A nanobody interface on a DUF4286 family protein

A threonine sits midway along a helix of the target, a DUF4286 family protein from Chloroflexota, offering a methyl group for packing and a hydroxyl for hydrogen bonding. That helix, with neighboring strands and loops, forms the site considered here.

Target sequence: MSNAVLLVYTNCPAEREAEFNRWYDEVHIPDLLREVPGIEAARRYRLSGPAPAMQLRDGSSAVAQYLAVYEITTDDTRGFMRRITEVSQDLGRRGRMFDGLQLVAAVTYTALGERQTAPA

Starting nanobody: QVQLVESGGGLVQAGGSLRLSCAASGRTSSAFAMGWFRQAPGKERDIVAAIILAFGFPYYADSVKGRFTISRDNAKNTVYLQMNSLKPEDTAVYYCNAFNWWFFGPGNALSWGQGTQVTVSS

Co-folded model of the target and the binder:
């Protein structure tokens, strides 16, 4: 088992921002924590200052206003991405997914070592 | 804007095979996944299959698992659906789609193709 993170950078339609945040925090994260094996914890963040735009494959760029960080334990990050995809389709069939989420980037990183903490 | 062009539909006998292609152009970097929905007469559009472009991971509806195979050629910005062991209930218009994340709801489609007819005769 390896520790990893999934970082999900998003925007939303401006007129639906409150709905998007309520859905994400109150429905989506709890659903994923319950239904996707390997997600240990999640926290969302709002952009708080200037940020470089993320360069996309076609050379265009975007600045994400929101980031979701998922802490993961898995033997296989490719298998994890398959599981979250399959769970998402099932959640959608149950009417639990947000229509209109704007993905800027989604990336995984595996841990290089143990968590280091500040001295007491 | 992602622009999608489907090809490969047609008429085939039950048990036969077809291969659909979907070529993407324009702002293809905004697409996280590509795939197909189908719509039979009098039915709603249903997801058939999709593939996550960066990882090559396929998703299949239960009704097509083991019979259909989705694949990608990222150099050509093209996704393929190999349909084997076709049944009359597979008859539908097949629409290529691009999605901006790993949930393949119709409201998450960035773009739709014009559709290609697949007809499976018994």

Both chains are numbered sequentially, without an antibody numbering scheme, which makes the threonine T85. Every structure and outcome below is a model's computed view of the interface, and none is a laboratory measurement. Each mutant is compared with its parent, the best design up to that point.

The mutant F104T, in the nanobody's CDR3 loop, is predicted to bind worse than the starting design. An aromatic ring gives way to a small polar side chain, but the model places neither design reliably on the target, so contacts cannot explain the difference. F104 stays.

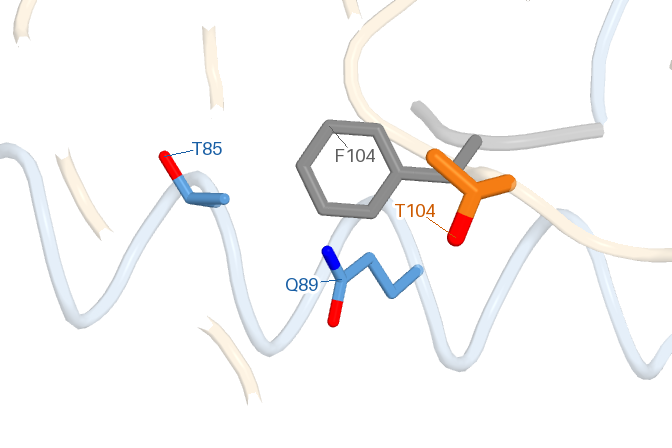
F104T near target T85 and Q89, with the old side chain in gray, the new one in orange and target residues in blue. Throughout, dashed lines are the polar contacts of just the one model drawn; the description keeps to bonds found in a majority of the models.

With F57L, in CDR2, computed binding goes up sharply. The nanobody now takes a defined position, with L57 against M81 and R82 of the target helix. Leucine keeps the hydrophobic character in a smaller volume, and probably fits beside the methionine and the arginine's aliphatic stem more easily than a rigid ring does. This mutant becomes the parent.

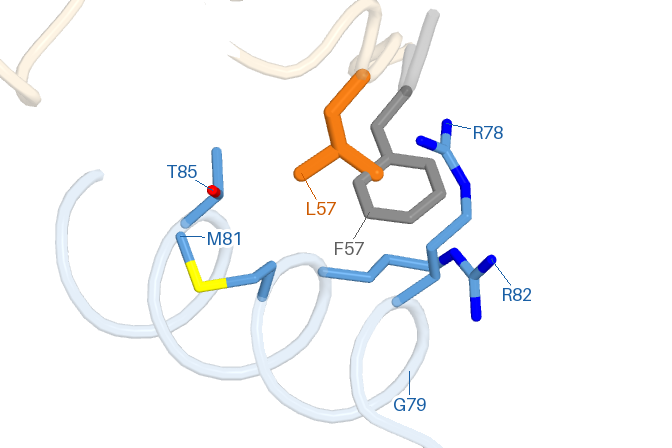
F57L with target R78, M81, R82 and T85.

The CDR2 change F55D makes the nanobody far less likely to bind, by the model. In the parent, F55 rests on target M81, A106 and V107, while its backbone hydrogen bonds to R78. With aspartate there is no dependable placement, plausibly because a short, charged group cannot cover this nonpolar patch between helix and strand.

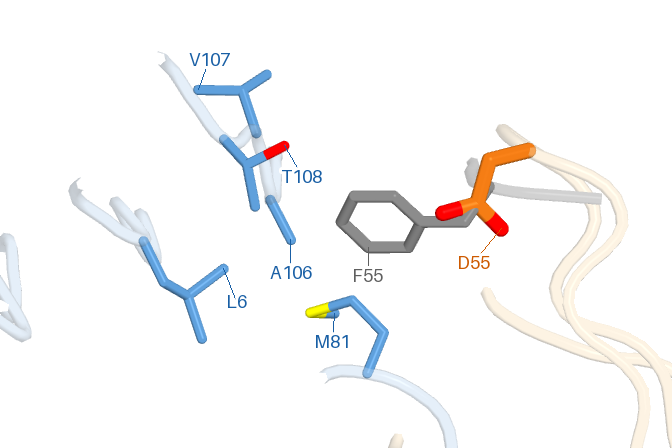
F55D laid onto the parent's pose, with target L6, M81, A106, V107 and T108.

S29D, in CDR1, is predicted to bind much worse. The serine lies against target L56 and D58 and hydrogen bonds to D58, whereas the aspartate only grazes R57 and D58. Repulsion between carboxylates is a likely cause. Binder S30 picks up contact with D58, but other interactions disappear, including the hydrogen bond from binder W102 to target T85.

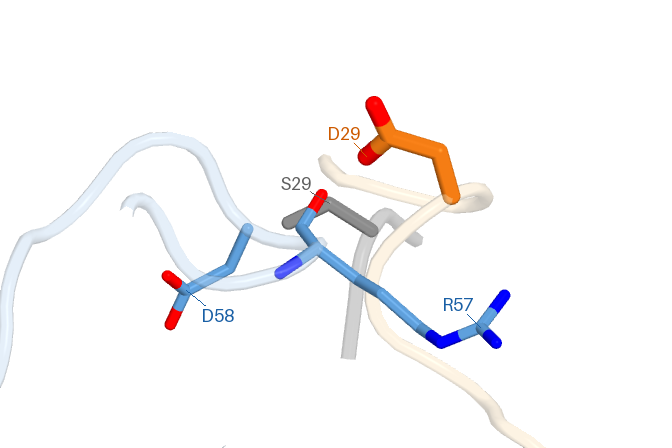
S29D with target R57 and D58, the parent laid onto the mutant's pose.

For F103V, in CDR3, computed binding drops steeply. F103 spans target Q89, G92 and R93 on the helix and M97 in the following loop, and the mutant has no well-defined pose. Valine is also hydrophobic, so the missing quality is presumably the ring's reach and broad face.

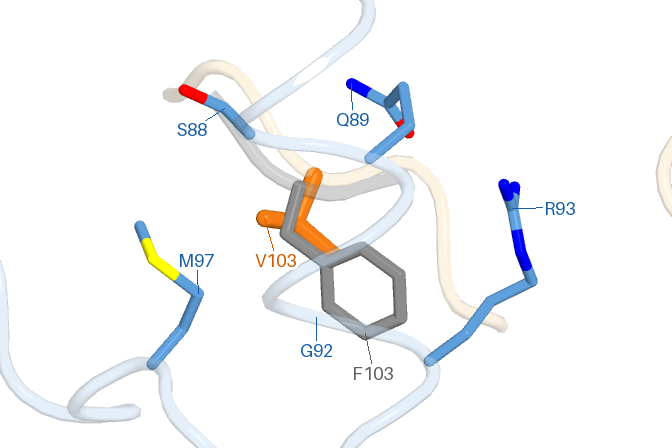
F103V among target S88, Q89, G92, R93 and M97.

The model rates the CDR2 mutant P58L much less likely to bind. Proline only brushes target R78, and leucine finds no consistent partner. Elsewhere some new packing appears, but the hydrogen bonds from binder S29 to target D58 and from binder N100 to target L101 are lost. The proline may act indirectly, by holding CDR2 in shape.

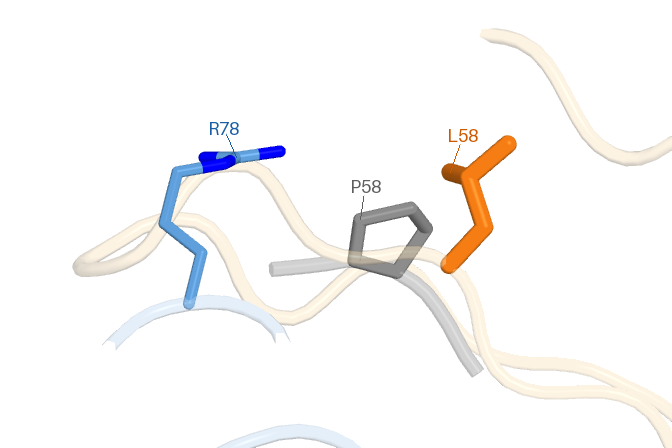
P58L beside target R78.

A31E, in CDR1, lowers computed binding greatly. The alanine makes marginal contact with target R57, and with glutamate the model cannot settle on a pose. So slight a contact does not explain the loss, although crowding is possible. A nearby arginine is evidently no guarantee that an acid will help.

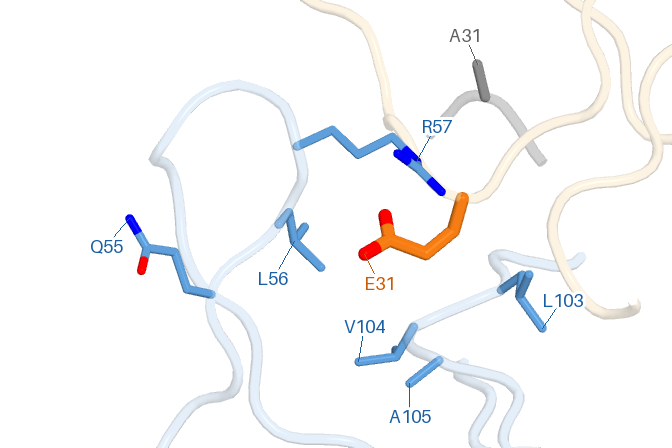
A31E laid onto the parent's pose, with target L56, R57, L103 and V104.

With R27L, also in CDR1, the nanobody is predicted to bind far worse. R27 just reaches target D58 and Q102, while leucine holds no lasting contact. The bond between binder S29 and target D58 goes too, as does some packing by binder F55 and F103. The positive charge may complement D58 from a distance, though the contacts leave this uncertain.

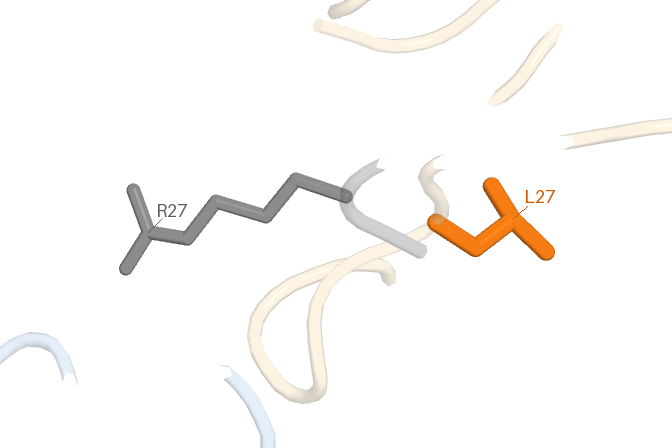
R27L, the parent laid onto the mutant's pose, with no target residue close enough to draw.

G56Y, in CDR2, leaves computed binding about where it was. Both residues hydrogen bond to target R78 through the backbone, which probably explains the tolerance for a large ring. Several contacts lapse at no evident net cost, including binder F55 with target A106 and binder Y59 with target T85. The parent still carries F57L alone.

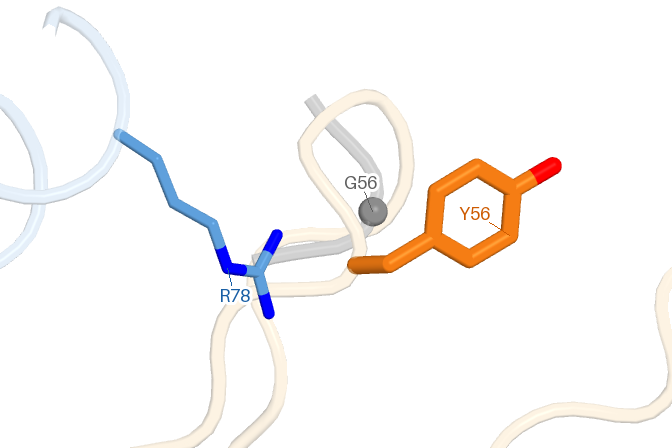
G56Y beside target R78.

The CDR3 mutant N100A is far less likely to bind, by the model. The asparagine hydrogen bonds to the backbone of target L101, whereas alanine merely skims target L103. Binder W102 also loses its contact with target S88, among other lost packing. Removing the amide appears to cost this parent a polar anchor for the loop.

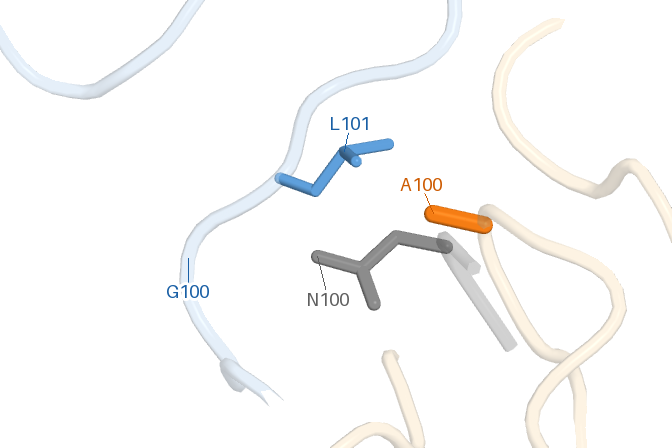
N100A with target G100 and L101.

Computed binding goes down heavily with F104L. In the parent, this CDR3 ring lies over target T85 and Q89, and its backbone hydrogen bonds to Q89. The mutant cannot be placed with confidence. Together with the earlier threonine, this suggests that the helix surface favors a flat aromatic face, and that hydrophobicity alone is insufficient.

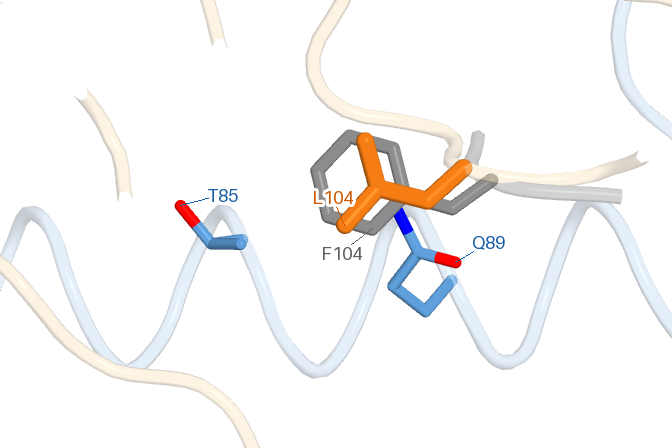
F104L with target T85 and Q89.

W101N, in CDR3, is predicted to bind far better. The tryptophan contacts target V8, T10, W23, M97, L101 and L103. Asparagine keeps only L101 of these, but adds a hydrogen bond to the backbone of target F98. Its neighbors adjust as well. Binder N100 trades its bond to target L101 for a backbone-to-backbone bond with L103 and packing against Q102, and binder W102 now reaches L103. A reasonable inference is that the smaller, polar residue lets the loop settle against the target strand, outweighing the lost hydrophobic contact. F57L/W101N becomes the parent.

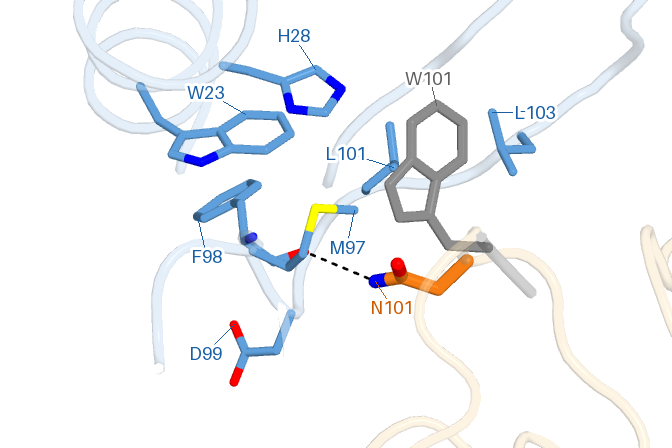
W101N among target W23, M97, F98, L101 and L103.

Made in this new parent, F55D sends computed binding far down. The ring here covers target M81 and A106, with the backbone bonded to R78, and aspartate again leaves no reliable pose. The rearranged CDR3 apparently cannot make up for a charge on that hydrophobic patch.

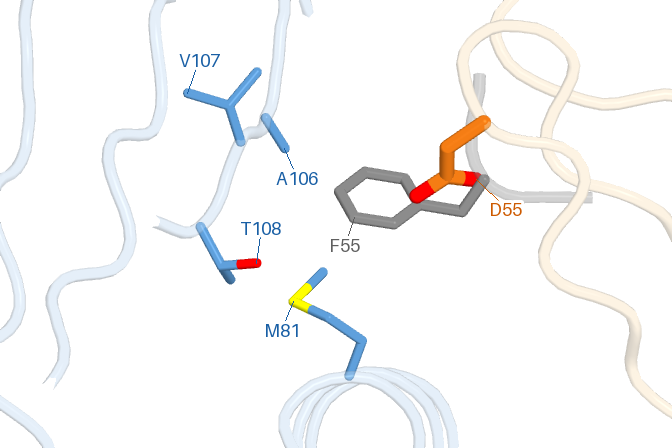
F55D with target M81, A106, V107 and T108.

N100M is predicted to bind about as well as the parent. Methionine gives up the packing against target Q102 but preserves the main-chain bond with L103, while binder S30 and Y59 gain hydrogen bonds to target D58 and R93, respectively. Alanine was tested when this position bonded through its side chain; now that the backbone does the bonding, the amide seems dispensable. The change is not carried forward.

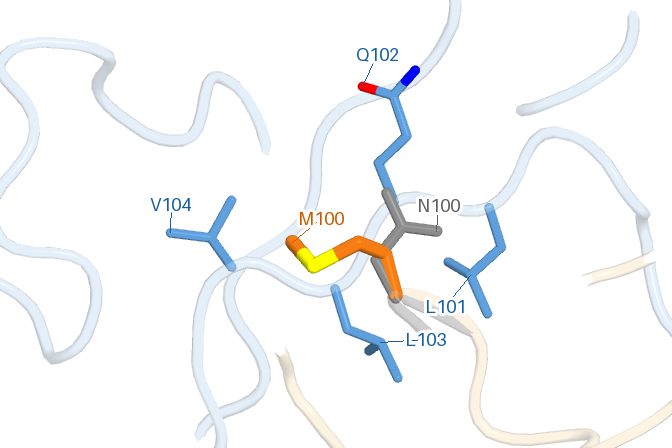
N100M with target L101, Q102, L103 and V104.

The CDR2 change L57V has little effect on computed binding. Valine loses touch with target R78 but still meets M81 and R82, while binder F55 gains packing with target T108 and binder Y59 a hydrogen bond to R93. Either aliphatic side chain seems to fit where phenylalanine fares poorly. The parent keeps L57.

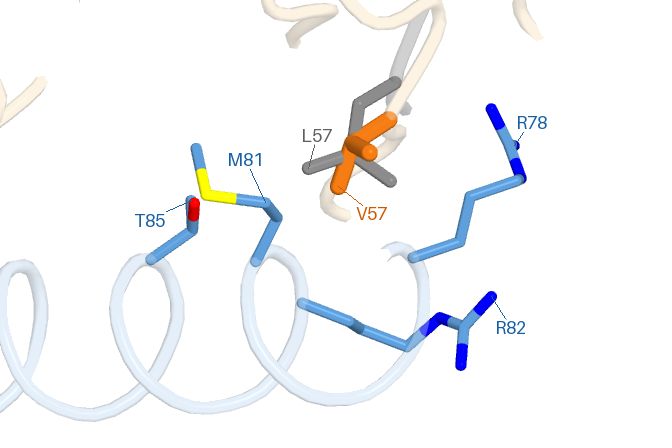
L57V with target R78, M81, R82 and T85.

N100P makes binding much less likely, by the model. The main-chain bond with target L103 survives, but the Q102 contact does not. Binder N101 shifts its hydrogen bond from the backbone of target F98 to that of L101, and binder F103 loses target R93. Since methionine also lacks the Q102 contact without penalty, the likelier cause is that proline's constrained backbone displaces its neighbors.

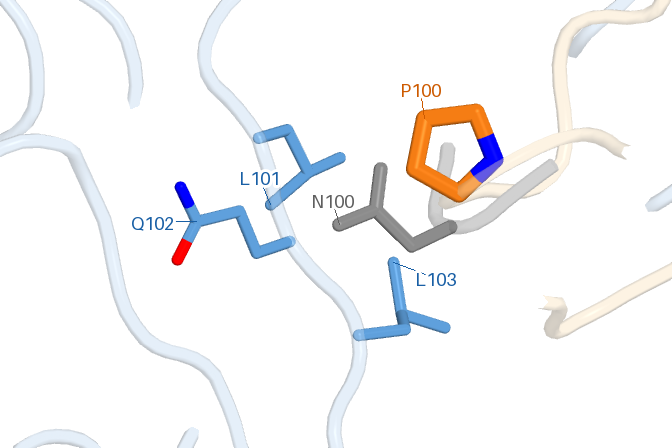
N100P with target L101, Q102 and L103.

The best design of the series is F57L/W101N, which has a confidently modelled interface and is predicted to bind far better than the start.

Its sequence: QVQLVESGGGLVQAGGSLRLSCAASGRTSSAFAMGWFRQAPGKERDIVAAIILAFGLPYYADSVKGRFTISRDNAKNTVYLQMNSLKPEDTAVYYCNAFNNWFFGPGNALSWGQGTQVTVSS

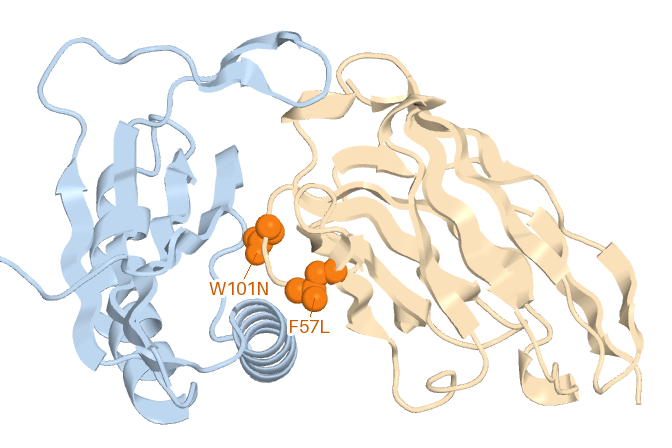
The whole final complex, with the target in pale blue, the nanobody in pale orange and the side chains of L57 and N101 as orange spheres.

The predictions favor a binder that lays aromatic CDR3 side chains along the target helix. Binder W102 sits between helix and strands and hydrogen bonds to target T85, F103 reaches from target Q89 to M97, and F104 covers T85 and Q89. W102 is never varied, but smaller replacements for either phenylalanine lower computed binding. Beside them, position 101 does better with a compact amide that bonds to target backbone than with tryptophan. With N101 in place, position 100 pairs with target L103 through its main chain and accepts asparagine or methionine.

In CDR2, the predictions favor phenylalanine at 55 over target M81 and A106, leucine or valine at 57 against M81 and R82, and proline at 58, while 56 tolerates glycine or tyrosine. In CDR1 they favor keeping R27, S29 and A31 near the target loop that carries D58. They disfavor acidic side chains at binder positions 29, 31 and 55, leucine at 27 or 58, phenylalanine at 57, and, in the parents tested, alanine or proline at 100.